Mutating a nanobody against MazF3

The target is the mRNA interferase MazF3 from Actinomycetes: MRPIHAAHLDKTRLVLILTREIVRPHLNRVTVAPISSTIRGLSTEVPVGTANGLDHDSVISCDNIVTMPVAALGRHLGYLLPAQEEDLSAAIRAAFDLD

The starting binder is a nanobody, numbered sequentially along its chain: EVQLQASGGGLVQAGGSLRLSCAASRSVSRIKSEGWYRQAPGKQRELVASIYLSGFALYPDSVKGRFAISRDNAENTVYLQMNSLKPEDTAVYYCNTLIANDEHFWGQGTQVTVSS

In silico complex, binder last:
């Protein structure tokens, strides 16, 4: 399952780890999608909430995928659940015009 | 062409409940999410509830815990159960289907009026 962490960027944010877990321990940088409590209703958004370890209903924003230093990752909060992988796949395809 | 038909609005006293329905004329392919929006006079349309392919639902804090969205795929129908209604919930409610390329299908609105 893909982990959700706090991330220390310009401010503390929540992020979903996109980098494959099998290679992630060997890397100094990690690709992530930020999580926002602002729900805009876009096809590039993925729903997450308390089942994922969050305090509020939020969205993963696949329009803002970024690669960041592993050292800037903070506390582990939870996971994207297996049933939500289809939502993530659809959002990534929408964000990169892959449909 | 898919048509969405919203129904179930009406006048209700504060603290009451309503159940809205949104029937699609046929099944829709490539659905990203289905949802309900509302618009009060002089305000912008706002999201009230959405449900995704995974069955995950999202609600803004203003309705979380009072409203529940559900889907019946056999009937091509989405429901919004609204409990503990407040005068601030008074609005025209619109159902919506979002598909993968940011295309929205909108139903006609159904008026919900909550009296004190």
């Amino acid at each position: 399952m893909r982990p959700i962490h706090a991330a220390h960027l310009d401010k503390t944010r929540l992020v979903l780890i996109l980098t494959r877990e099998i290679v992630r321990p060997h890397l100094n940088r990690v690709t992530v999608a930020p999580i926002s409590s602002t729900i805009r209703g876009l096809s590039t958004e993925v729903p997450v909430g308390t089942a994922n370890g969050l305090d509020h209903d939020s969205v993963i924003s696949c329009d803002n995928i970024v690669t960041m230093p592993v050292a800037a990752l903070g506390r582990h909060l939870g996971y994207l659940l297996p049933a939500q992988e289809e939502d993530l796949s659809a959002a990534i395809r929408a964000a990169f015009d892959l449909d | 062409e898919v048509q969405l038909q919203a129904s179930g609005g009406g006048l209700v006293q504060a603290g009451g409940s309503l159940r809205l329905s949104c029937a699609a004329s046929r099944s829709v392919s490539r659905i990203k999410s289905e949802g309900w929006y509302r618009q009060a006079p002089g305000k912008q349309r706002e999201l009230v509830a959405s449900i995704y392919l995974s069955g995950f639902a999202l609600y803004p804090d203003s309705v979380k815990g009072r409203f529940a969205i559900s889907r019946d795929n056999a009937e091509n129908t989405v429901y919004l159960q609204m409990n503990s209604l407040k005068p601030e919930d008074t609005a025209v409610y619109y159902c919506n289907t979002l598909i993968a390329n940011d295309e929205h299908f909108w139903g006609q609105g159904t008026q919900v009026t909550v009296s004190s």

All structures and binding effects described here come from computational prediction rather than measurement.

The first variant is Y52I, in the binder's CDR2, where the tyrosine rests against target P47. Relative to the running best, the starting design, Y52I is predicted to strongly disfavor complex formation. No reliable binding pose emerges. Aromatic rings pack well against proline, and a shorter, branched isoleucine probably cannot cover the same surface.

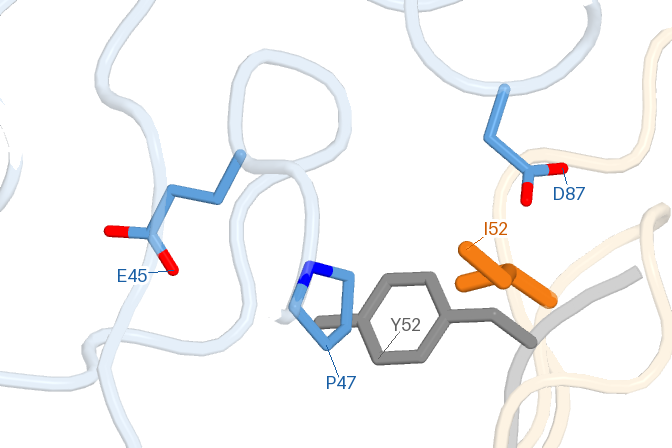
Y52I beside target E45, P47 and D87, with the old side chain gray, the new one orange and target residues blue. Only one of the repeated predictions is pictured each time, with dashes for its possible hydrogen bonds; a bond that most other predictions lack is treated as absent in the text.

Next is L53H, replacing a CDR2 leucine that lies against E86 on a target helix. The binder is predicted to underperform the running best by far, and its placement becomes uncertain. Histidine might look like a natural partner for glutamate, but the leucine may be supplying a nonpolar fit that a polar ring cannot reproduce.

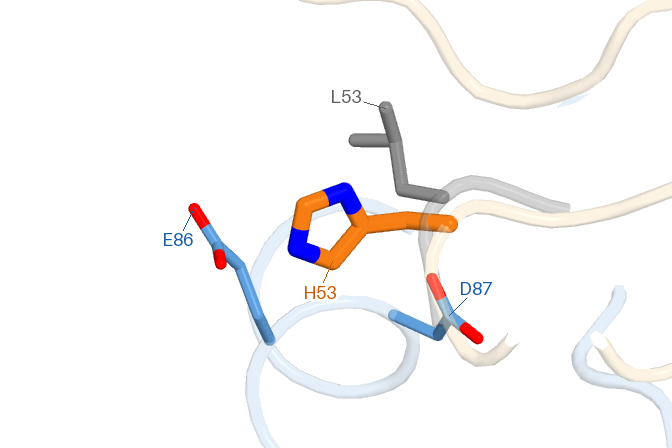
L53H with target E86 and D87.

L53I+F56L changes that same leucine along with a CDR2 phenylalanine that touches target P47, L81 and Q84. Predicted binding worsens sharply, with no dependable pose. Both mutations keep hydrophobic character, which suggests that shape matters, although the earlier branch at 53 and the missing ring at 56 cannot be judged separately.

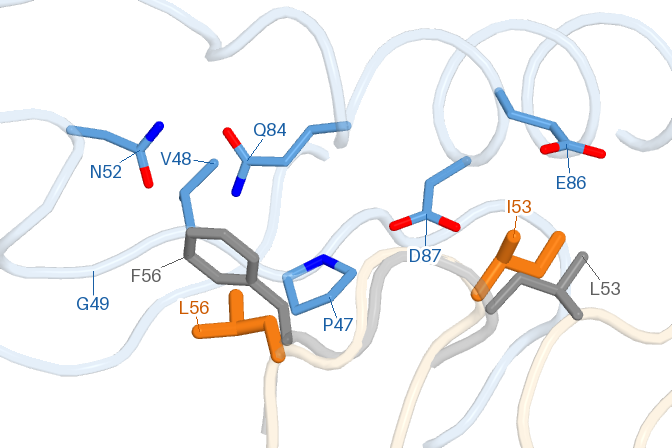
L53I+F56L with target P47, V48, Q84, E86 and D87.

L58G removes a CDR2 side chain that meets target I39, P47 and D57. In the prediction, it heavily disfavors the complex, and the nanobody has no well-defined position. Glycine likely leaves a gap against these residues and may also loosen the binder's backbone.

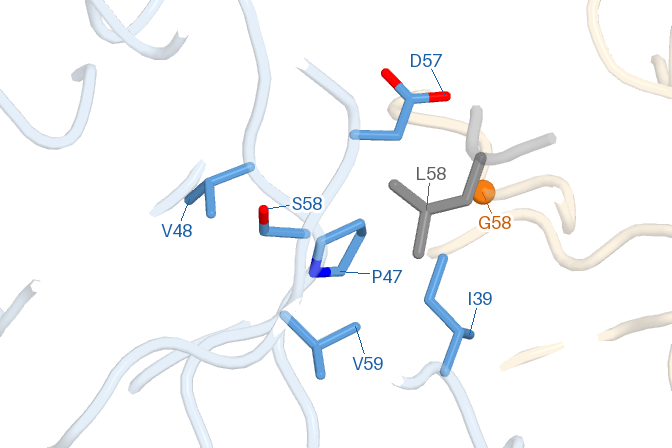
L58G with target I39, P47 and D57.

L58I+D102R alters that leucine and a CDR3 aspartate that hydrogen bonds to both the side chain and backbone of target S43. The modelled binder falls far behind the running best and lacks a convincing pose. Arginine cannot accept hydrogen bonds as aspartate does, but the changed branching at 58 could also contribute.

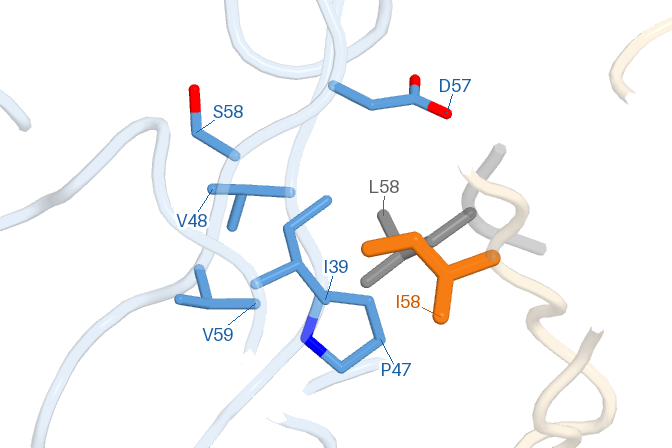
L58I+D102R, focusing on position 58 with target I39, P47 and D57.

D102M changes only the aspartate that bonds to target S43. Computed binding drops steeply, and no trustworthy pose remains. As this mutation stands alone, it suggests that the target loop needs a compact hydrogen bond acceptor here, a role methionine fills poorly.

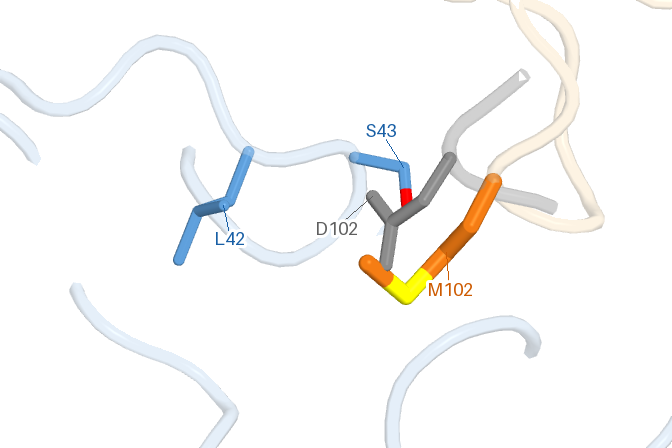
D102M with target L42 and S43.

Y52F+D102Q takes the hydroxyl off the tyrosine on target P47 and puts an amide in place of the carboxylate at target S43. The pair is predicted to disfavor complex formation, though less severely than the preceding variants. The pose is again uncertain. Keeping a ring and a hydrogen bond acceptor may soften the loss, but their separate effects are unknown.

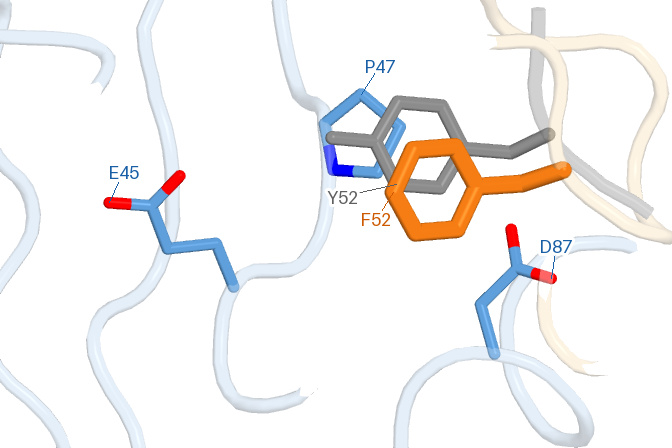
Y52F+D102Q, focusing on position 52 with target E45, P47 and D87.

I31V+K32Y lies in CDR1, where I31 makes no lasting target contact and K32 touches target S43. The binder is predicted to outperform the running best by a wide margin. V31 has no steady contact either, while Y32 keeps S43 and reaches A90 and A94 on a target helix. Elsewhere, binder F56 trades target L81 for V48, binder D61 hydrogen bonds to target H56, and binder D102 adds packing on target L42. Covering two alanines with a ring is a plausible source of the gain, though V31 could help indirectly. Both mutations are carried forward.

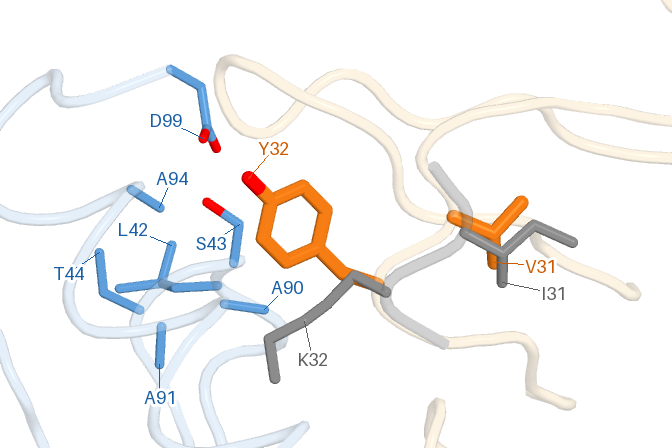
I31V+K32Y with target S43, A90 and A94.

Y32I+E103V replaces the new tyrosine, which spans target S43, A90 and A94, and a CDR3 glutamate with no persistent contact. Predicted binding improves. I32 retains S43 and A90, and V103 makes no stable contact. Binder A100 now covers target A94, and binder S54 packs against target A83 and Q84. Meanwhile, binder L47 and L58 leave target I39, and the backbone of binder Y59 loses its bond to target D57. The nanobody may be settling toward the helical surface, and removing a negative charge could suit this acidic region. This variant becomes the running best.

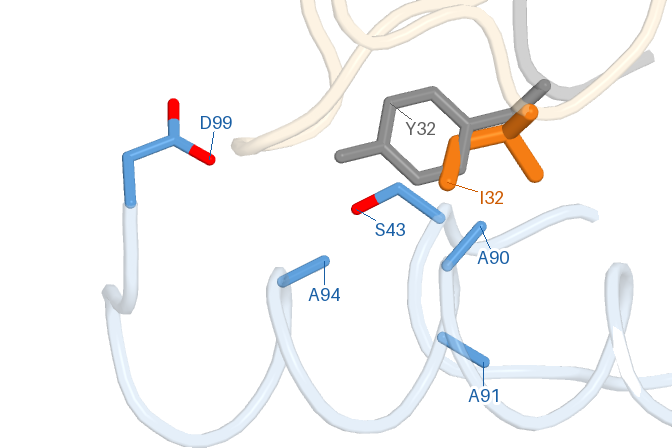
Y32I+E103V, focusing on position 32 with target S43, A90 and A94.

R30K+Y52E changes a CDR1 arginine that forms a salt bridge with target D99, plus the tyrosine on target P47. Relative to the running best, the computed complex is strongly disfavored, and its pose is unresolved. Lysine keeps the positive charge, whereas glutamate gives up the ring and brings a negative charge near target E45 and D87. That makes Y52E the likelier cause, without clearing R30K.

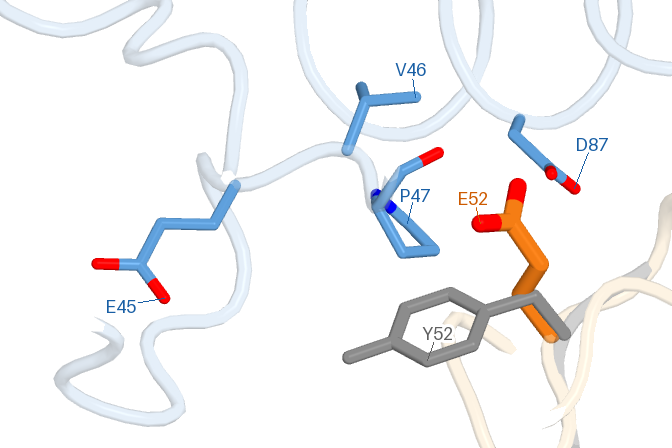
R30K+Y52E laid onto the earlier design's pose, showing position 52 with target E45, P47 and D87.

Y52R+S54D replaces the same tyrosine and a CDR2 serine that touches target A83 and Q84 and hydrogen bonds to target D87 through both side chain and backbone. The binder is expected to perform far worse than the running best, and no credible pose is found. Aspartate would probably repel D87, and arginine may fit P47 poorly despite the acidic neighbors.

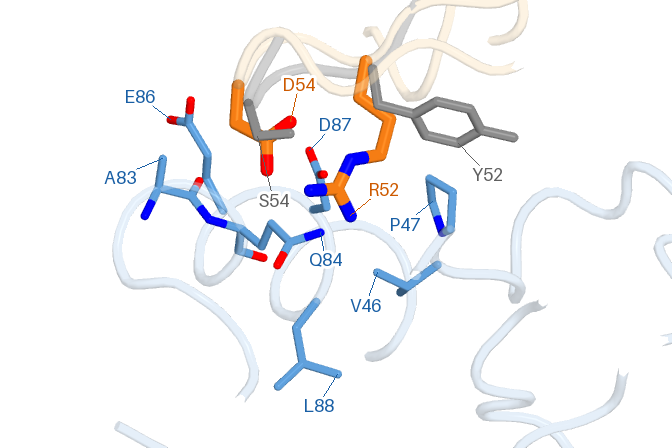
Y52R+S54D laid onto the earlier design's pose, with target P47, A83, Q84 and D87.

Y52V+I99M pairs another replacement of the tyrosine on target P47 with a change to a CDR3 isoleucine that only grazes target S43. Modelled binding worsens greatly. V52 touches P47 and D87, and M99 still just brushes S43. Nearby contacts shuffle: binder A100 leaves target A94 and takes over the backbone bond to S43 from binder N101, while binder S54 loses target A83 but gains a backbone bond to E86. Binder L58 regains target I39. These exchanges do not clearly explain so large a drop, though valine may cover the proline less well than a ring.

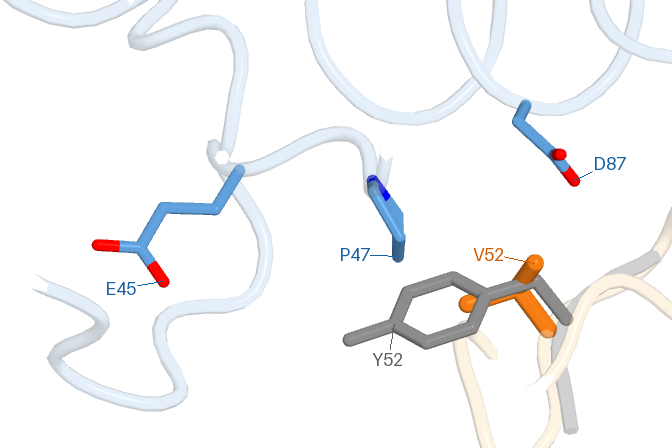
Y52V+I99M, focusing on position 52 with target E45, P47 and D87.

L58R replaces the leucine that now contacts target P47 and D57. It is predicted to favor complex formation relative to the running best. Arginine keeps both contacts, forms a salt bridge with D57, and hydrogen bonds to the backbones of target V48 and S58. Its long stem likely preserves the packing that glycine would lack, while its charged tip satisfies polar groups that leucine cannot. L58R joins the running best.

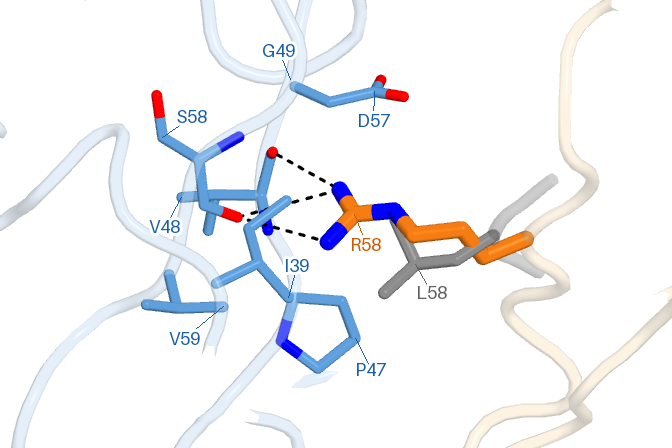
L58R with target P47, V48, D57 and S58.

L53G+S54K changes two neighbors on the target's helical surface. L53 packs against target E86 and bonds to D87 through its backbone, while S54 contacts target A83, Q84 and D87. The predicted binder badly underperforms the running best and has no reliable pose. Lysine complements the local charge, but it may be too long for the serine's place, and glycine gives up the leucine's packing.

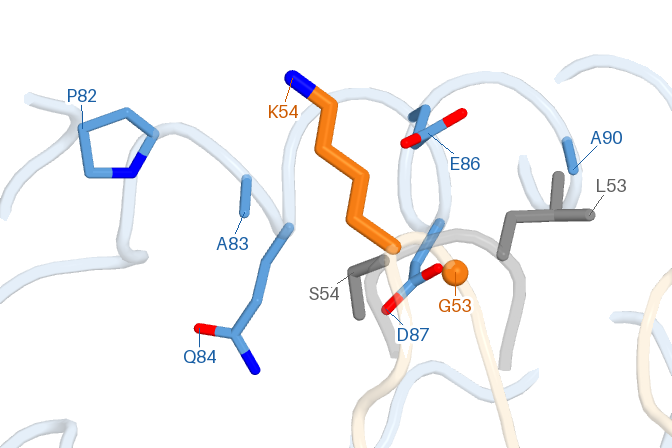
L53G+S54K laid onto the earlier design's pose, with target A83, Q84, E86 and D87.

F56Y+N101S adds a hydroxyl to the ring lying on target P47, V48 and Q84, and shortens a CDR3 asparagine whose backbone bonds to target S43. Predicted binding holds about level. Y56 keeps the packing and adds a hydrogen bond to the backbone of target G49. S101 has no steady contact, and binder A100 picks up a backbone bond to S43, while binder D102 loses its own backbone bond there and its packing on target L42. Gains and losses may cancel, and the running best stays unchanged.

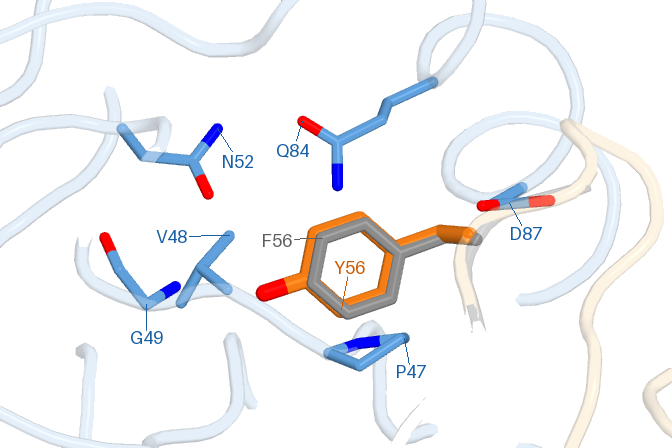
F56Y+N101S, focusing on position 56 with target P47, V48, G49 and Q84.

S54Y+L98K replaces the serine bonded to target D87 and a CDR3 leucine resting on target S43. The computed complex is much less favorable than with the running best, and the pose cannot be trusted. Tyrosine may crowd the helix, and lysine may put a charge where nonpolar packing is needed. Either could account for the loss.

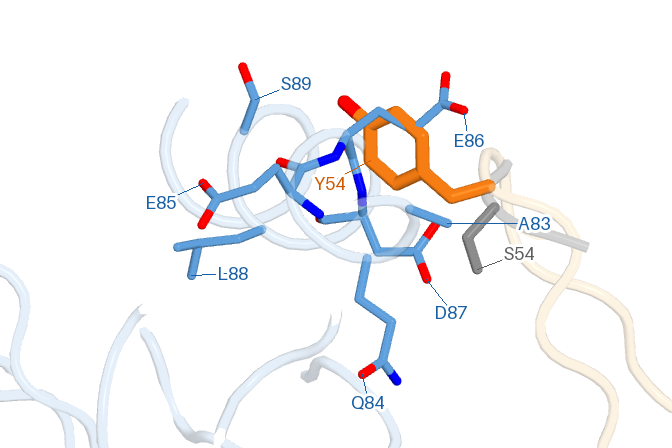
S54Y+L98K laid onto the earlier design's pose, showing position 54 with target A83, Q84 and D87.

L53Y+S54N enlarges both the leucine on target E86 and the serine beside target A83, Q84 and D87. The binder is predicted to trail the running best by far, with no settled pose. Asparagine can still hydrogen bond, but the added bulk at either position may push the CDR2 backbone away from D87.

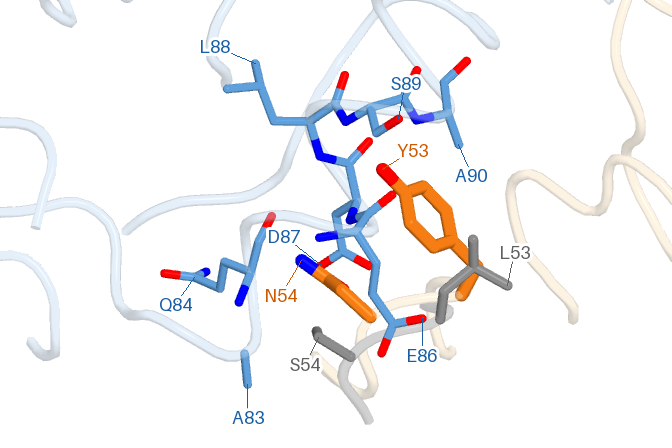
L53Y+S54N laid onto the earlier design's pose, with target A83, Q84, E86 and D87.

The best design overall carries I31V+K32I+L58R+E103V. It has a confidently modelled interface and is predicted to bind far better than the starting nanobody.

Its sequence is: EVQLQASGGGLVQAGGSLRLSCAASRSVSRVISEGWYRQAPGKQRELVASIYLSGFARYPDSVKGRFAISRDNAENTVYLQMNSLKPEDTAVYYCNTLIANDVHFWGQGTQVTVSS

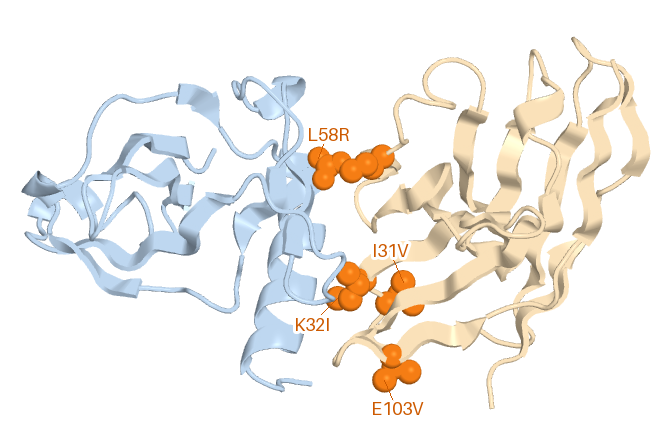
The final complex, with the target pale blue, the binder pale orange and the side chains that differ from the start as orange spheres.

Against MazF3, the predictions favor a CDR2 that fits closely between the target's strand and helical surfaces. At target P47, they favor tyrosine at binder position 52 and an aromatic ring at 56, where tyrosine appears tolerated as well as phenylalanine. Arginine at 58 combines packing with a salt bridge to target D57 and bonds to the target backbone. Along target A83 to D87, they favor leucine at 53 and a small hydrogen-bonding serine at 54, although serine was only ever replaced alongside another mutation.

Around target L42, S43, A90 and A94, the predictions favor nonpolar packing from binder I32, L98 and A100, with aspartate at 102 bonding to S43. V31 and V103 accompany predicted gains, but neither has a demonstrated role of its own.

The changes to avoid are removing the ring at 52, stripping the side chain at 58, and replacing L53 or D102. Larger or charged residues at 54 also look risky. Even near this target's acidic residues, a positive charge appears useful only where the side chain also fits.